# A nanobody interface on the fibronectin type-III domain of usherin

## The starting interface

The starting design is a 123-residue nanobody (VHH) set against strands and neighbouring loops of a fibronectin type-III domain from human usherin. All structures are computer models, and all effects on binding are predicted from them rather than measured.

Target sequence: EVSPPDLWAVSATQMNVCWSPPTVQNGKITKYLVRYDNKESLAGQGLCLLVSHLQPYSQYNFSLVACTNGGCTASVSKSAWTMEALPE

Starting design: QVQLQESGGGLVQPGGSLRLSCAASGDSIDNYAMGWYRQAPGHQRELVAVKRVSGPEWYTESVKGRFTISRDNARKMVYLQMNSLKPEDTAVYYCNAQDPSRGDARPSRYAYWGQGTQVTVSS

Co-folded model of the target and the binder:
């Protein structure tokens, strides 16, 4: 099982997405991906990804994908809100 | 539920150090992710550092190696040690607490903020 990532709003347009390696990997992790809004962003072998270009004061759902040479497993989604922006 | 009060800000020369404190009252902070944000005039508030309940700390790139977040749950305190300060660090710094057990609740229900402490870095 892959645990969902930890989410922390960095700004009105950016979300920090961080995780720990799966407890049971069943192989060597070759990459991590972060899914949101029907997109996947490659995180490589790192443990955090800064997701940018989000809308202010908006809720986003993120899930983590962990891969070995044997395949990939996705976590359940977790959601968080971006911060408010200055009015324009 | 949780009330936060920052202290320790002030005027400091470039290269100097400050230690910010955040005192919590009300509920225990044991299960809260604690963070420091900052906001300069005319700029949006930005995350500086996070001390999670478990897992590694996070720091924004511009402060890595200079700032250290820590917490003392027994005393309900959160700290931000700021070394090698630069004029770009000038801002109001806010302590923040988020209860991850509340899921994806609306912003007004899942985050607590202090009133801020001013840090000014100038010659």
């Amino acid at each position: 099982e892959v645990s969902p990532p930890d989410l922390w709003a960095v700004s009105a347009t950016q979300m920090n997405v961080c995780w720990s390696p799966p407890t049971v990997q069943n192989g060597k992790i070759t990459k991590y991906l972060v899914r949101y809004d029907n997109k996947e962003s490659l995180a490589g072998q790192g443990l955090c990804l800064l997701v940018s270009h989000l809308q202010p004061y908006s809720q986003y759902n993120f899930s983590l994908v962990a891969c070995t040479n044997g395949g990939c497993t996705a976590s359940v989604s977790k959601s968080a809100w971006t911060m408010e922006a200055l009015p324009e | 539920q949780v009330q936060l009060q920052e202290s320790g800000g002030g005027l400091v020369q470039p290269g100097g150090s400050l230690r910010l404190s955040c005192a919590a009252s009300g509920d225990s902070i044991d299960n809260y992710a604690m963070g420091w944000y900052r906001q300069a005039p005319g700029h949006q508030r930005e995350l500086v550092a996070v001390k999670r309940v478990s897992g590694p700390e996070w720091y924004t790139e511009s402060v890595k190696g200079r700032f250290t977040i820590s917490r003392d749950n027994a005393r309900k305190m959160v700290y931000l040690q700021m070394n090698s300060l630069k004029p770009e660090d000038t801002a109001v710094y806010y302590c923040n607490a988020q209860d991850p057990s509340r899921g994806d609740a609306r912003p007004s229900r899942y985050a607590y903020w202090g009133q801020g402490t001013q840090v000014t870095v100038s010659s």

Numbering is sequential along each chain and follows no antibody scheme. The target's Trp8, on a strand, lies against binder Ala33 in CDR1 and Val50 in CDR2. Also in CDR2, Arg52 forms a salt bridge with target Asp6 and rests on Cys18, while Trp58 hydrogen-bonds to target Asn16.

In the binder framework, Tyr37 and Leu47 hydrogen-bond to the target backbone at Ala9 and Val10, respectively, and Tyr37, Arg45 and Trp113 gather around target Met83. From CDR3, Arg106 and Pro107 lean on target Trp81, and the Asp104 backbone bonds to target Gln59. Each step mutates the best design so far, called the parent.

## Around target Trp8 and Trp81

Step 1, G35V/R52V/Y110L, reduces predicted binding. In the parent, Gly35 of CDR1 has no stable partner and Tyr110 of CDR3 only grazes target Trp81, whereas Arg52 engages target Asp6 and Cys18. Valine cannot form that salt bridge, a plausible cost, but the variant has no reliable placement and the mutations cannot be separated.

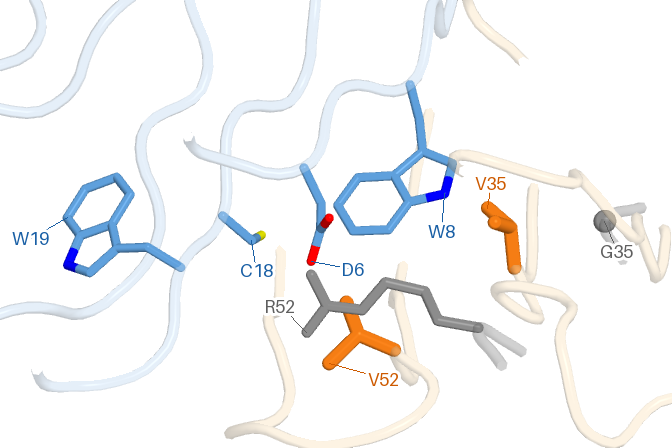
R52V and G35V near target Asp6, Trp8 and Cys18, with old side chains gray, new ones orange and target residues blue. Only one of the repeated predictions is pictured each time, with dashes for its possible hydrogen bonds; the text counts only contacts that most of the models share.

Step 2 makes Q98D in CDR3, and the variant is predicted to bind worse. Gln98 lightly touches target Trp8, while the position of the aspartate is uncertain. A shorter, negative side chain may be unwelcome near a strand that already carries target Asp6.

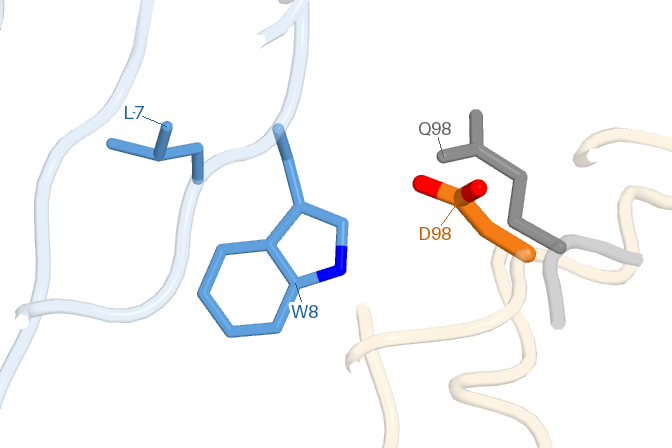
Q98D beside target Leu7 and Trp8.

With V50F in step 3, predicted binding is unchanged. Phenylalanine lies against target Trp8 as valine does, so the larger aromatic surface brings no evident gain.

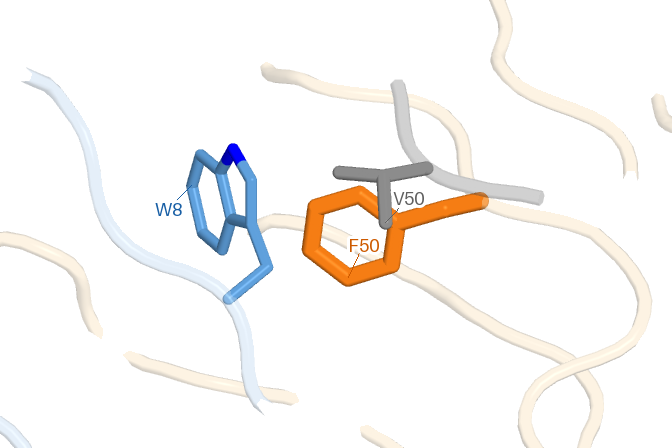
V50F beside target Trp8.

Step 4, R106G, leaves predicted affinity about the same. Arginine rests on target Trp81 and glycine scarcely reaches it, which suggests that the arginine contact contributes little overall.

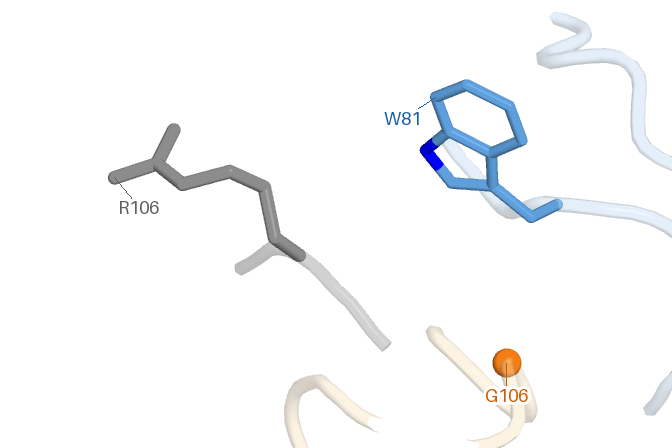
R106G near target Trp81, with the old binder laid onto the new pose.

Step 5 introduces G35W, and the modelled interface deteriorates. Gly35 makes no consistent target contact, and the variant cannot be placed with confidence. There may be too little room for an indole at this end of CDR1.

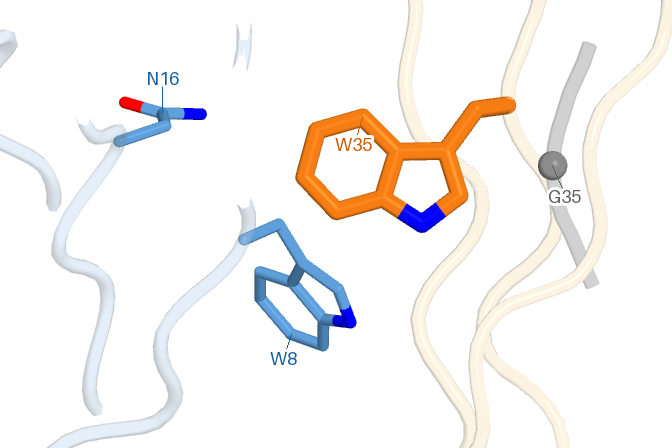
G35W near target Trp8 and Asn16.

In step 6, V50A gives similar predicted binding. Whether alanine keeps the contact with target Trp8 is unknown, because the pose becomes uncertain. Neither a larger nor a smaller side chain helps here, and the starting design remains the parent.

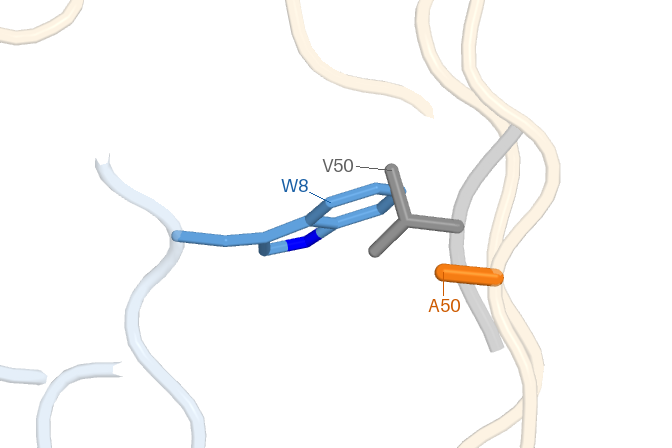
V50A beside target Trp8.

## CDR3 along target Lys78–Trp81, and CDR2 near target Cys18

Step 7, A105L in CDR3, improves predicted binding. Alanine only brushes target Trp81, whereas leucine settles against target Ala80. The longer nonpolar side chain probably buries a patch of strand beyond the reach of a methyl group. A105L is carried forward.

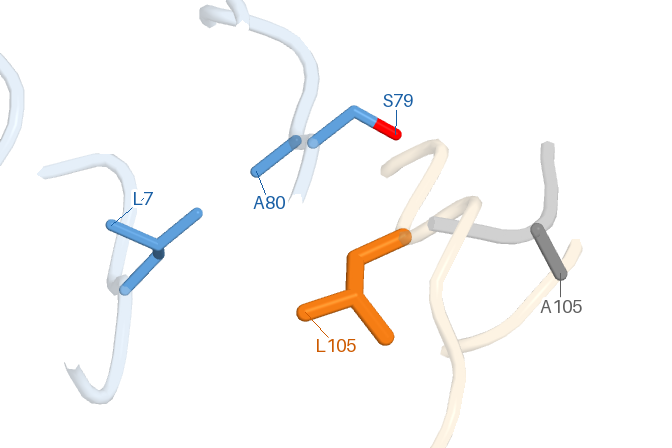
A105L near target Leu7, Ser79 and Ala80, with the old binder laid onto the new pose.

Step 8 combines R52S/G55A/R102H, and predicted affinity is lower. In this parent Arg52 lies on target Cys18, while Gly55 in CDR2 and Arg102 in CDR3 skim target Ser20 and Lys78, respectively. The variant yields no dependable pose. Losing the reach of Arg52 could explain this, though either other mutation may contribute.

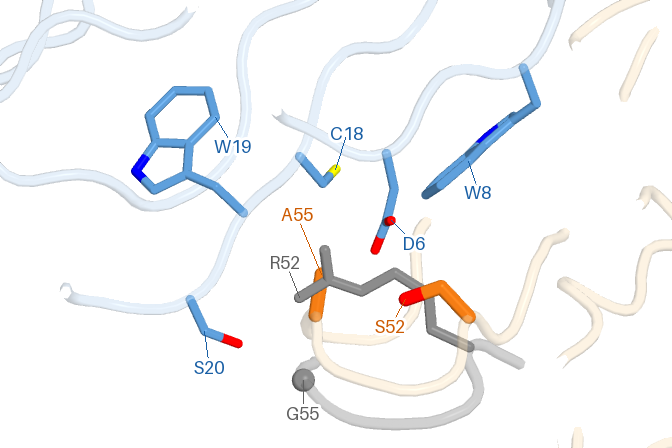
R52S and G55A near target Asp6, Trp8, Cys18 and Ser20.

For S54R in step 9, predicted binding is unchanged. Ser54, in CDR2, makes glancing contact with target Ser20, and arginine finds no lasting partner. Binder Trp58 regains its hydrogen bond to target Asn16, without a net benefit.

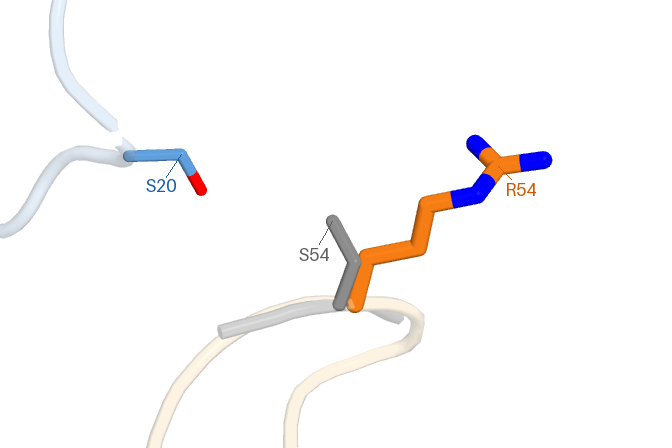
S54R near target Ser20.

Step 10, D104G, is predicted to bind about as well as the parent. Asp104 hydrogen-bonds to target Trp81 in this parent; glycine uses its backbone to bond to target Gln59, Trp81 and the main chain of Ser79. Binder Arg52 also comes to lie against target Asp6. The added flexibility of glycine may offset these gains, and the mutation is not kept at this step.

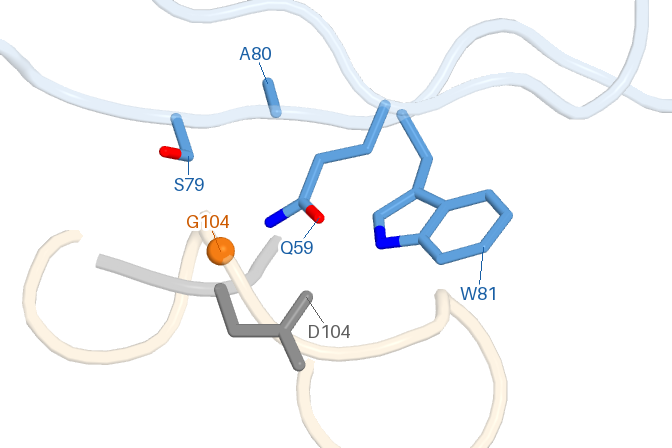
D104G with target Gln59, Ser79, Ala80 and Trp81.

Step 11 applies R52L/W58E/P107V, and predicted binding is greatly reduced. The parent's Arg52 covers target Cys18, its Trp58 covers target Val10 and Asn16, and its Pro107 lightly meets target Trp81 and Met83. No trustworthy pose emerges for the variant. Exchanging a broad indole for a carboxylate while shortening residue 52 probably strips much of the CDR2 packing, but no single mutation can be blamed.

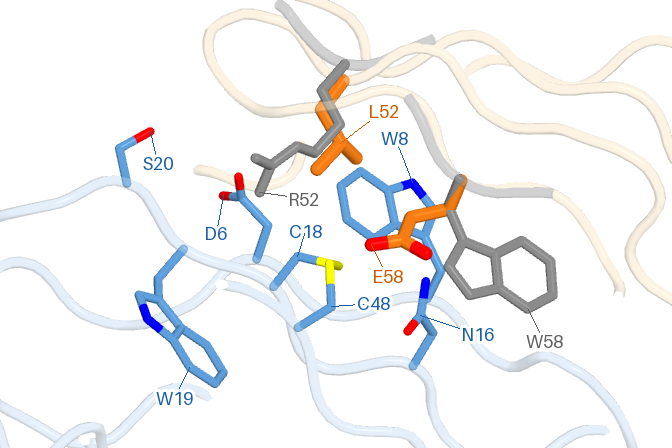
R52L and W58E near target Asp6, Trp8, Asn16 and Cys18, with the variant laid onto the earlier design's pose.

With L105F in step 12, predicted affinity holds level. Leucine's packing against target Ala80 gives way to faint contacts with target Ala9, Ser79, Ala80 and Trp81. The site appears to accept either large hydrophobic residue, and leucine stays.

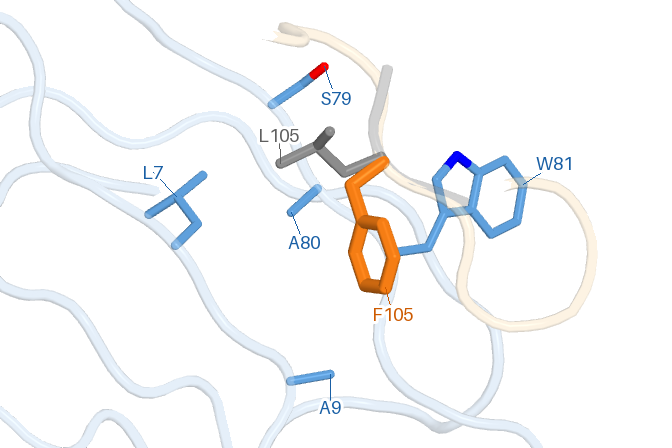
L105F among target Leu7, Ala9, Ser79, Ala80 and Trp81.

Step 13, G103W in CDR3, lowers predicted affinity. The Gly103 backbone hydrogen-bonds to target Ser79, including its main chain, while the tryptophan variant has no well-defined placement. Such close backbone pairing may leave no space for a bulky side chain.

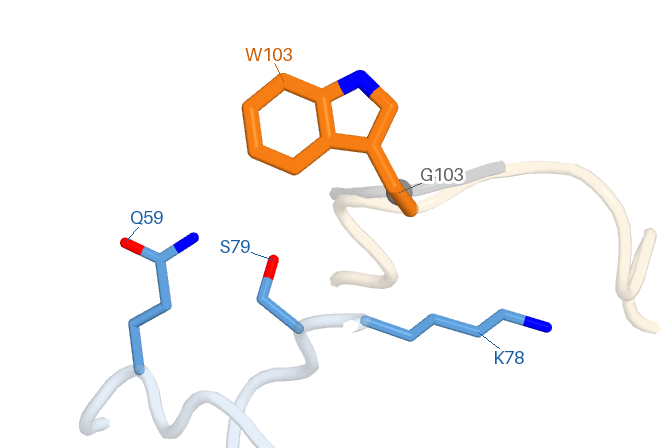
G103W near target Gln59, Lys78 and Ser79.

## The CDR loops across the target's strands

Step 14 introduces A33S/R106L/R109E, and the modelled interface improves greatly. Ser33 keeps alanine's contact with target Trp8. Leu106 lies against target Tyr57 as well as Trp81, and CDR3 residue 109 has no steady partner before or after. In CDR2, Arg52 gains packing on target Asp6 and a hydrogen bond to target Asn16, and Pro56 meets target Cys18.

Leucine suits a pair of aromatic neighbours, and the neutral result of R106G suggests that merely removing arginine is insufficient. Its contribution is not isolated, however. All three mutations are carried forward.

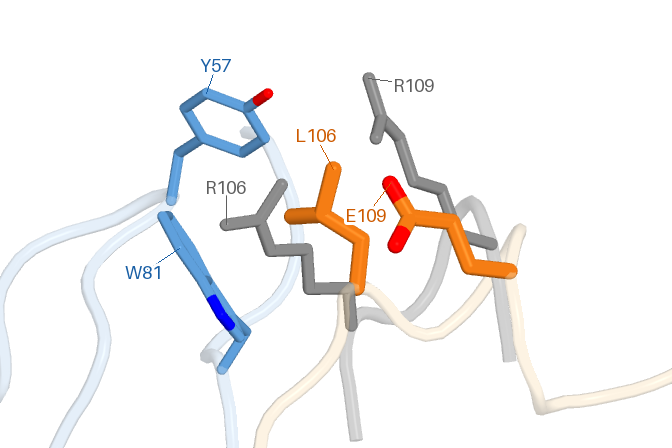
R106L and R109E, with target Tyr57 and Trp81.

Step 15, S54D/G55F/P56F/N96K, is predicted to bind worse. In the parent, Ser54 grazes target Ser20, the Gly55 backbone bonds to it, and Pro56 nestles against target Cys18, Leu47 and Cys48. None of their replacements holds a stable contact, and binder Arg52 loses target Asn16 and Cys18.

In CDR3, Lys96 rests on target Trp8 as asparagine does. New contacts join binder Gln44, Gln98 and Gly103 to target Leu86, Leu7 and Gln59, respectively, but do not compensate. The likeliest cause is disruption of the CDR2 turn, whose shape may depend on glycine and proline.

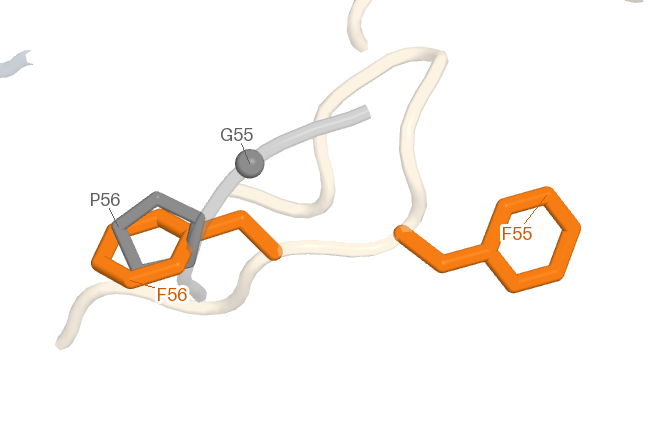
P56F and G55F, with the old binder laid onto the new pose.

Step 16 combines S54R/Q98K/D104G/A111T, and predicted affinity is higher. Lys98 retains glutamine's packing on target Trp8 and adds a salt bridge to target Asp6. Binder residue 104 trades a backbone hydrogen bond to target Gln59 for main-chain pairing with target Ser79. Arg54, like serine, only skims target Ser20, and CDR3 residue 111 still has no regular partner. Binder Trp58 gains packing on target Cys48 and Tyr110 bonds to the target's Ala9 backbone, while binder Arg45 leaves target Met83.

S54R and D104G are each neutral on an earlier parent, and Q98D is unfavorable, so the positive charge at 98 is a plausible but unproven source of the gain. All four mutations are kept.

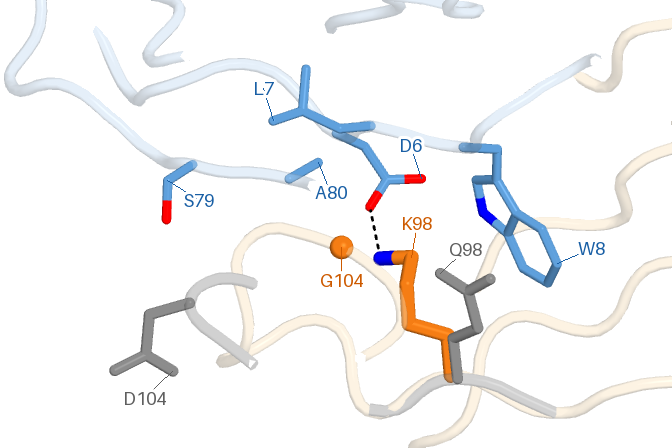
D104G and Q98K near target Asp6, Trp8 and Ser79, with the old binder laid onto the new pose.

## The whole interface

The best design is that of step 16, carrying A33S/S54R/Q98K/D104G/A105L/R106L/R109E/A111T. It is predicted to bind far better than the starting design, and its interface is modelled with confidence.

Final design: QVQLQESGGGLVQPGGSLRLSCAASGDSIDNYSMGWYRQAPGHQRELVAVKRVRGPEWYTESVKGRFTISRDNARKMVYLQMNSLKPEDTAVYYCNAKDPSRGGLLPSEYTYWGQGTQVTVSS

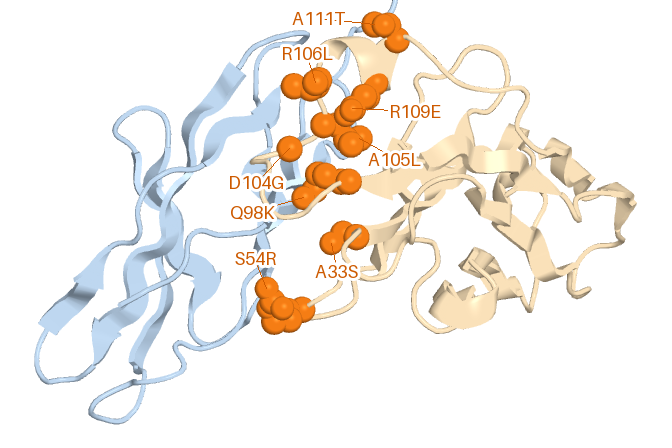
The final complex, with the target pale blue, the binder pale orange and side chains that differ from the start as orange spheres.

The predictions favor a binder that encloses target Trp8, here with Ser33, Tyr37, Leu47, Val50 and Lys98, and meets target Asp6 with long, positive side chains at 52 and 98. Binder Tyr37, Tyr110 and Leu47 supply hydrogen bonds to the target backbone at Ala9 and Val10. Around target Cys18 and Cys48, the favored CDR2 keeps a compact Gly55–Pro56 turn and a broad aromatic at 58.

Along the target's Lys78–Trp81 strand, the models favor backbone hydrogen bonding from CDR3, with glycine retained at 103 and tolerated at 104, and Pro107 against target Trp81. A large hydrophobic residue at 105 is the only gain shown by a single mutation; leucine at 106 is supported as part of a group. The predictions argue against tryptophan at 35 or 103, aspartate at 98, and combinations that replace Arg52 or Trp58 or crowd the CDR2 turn.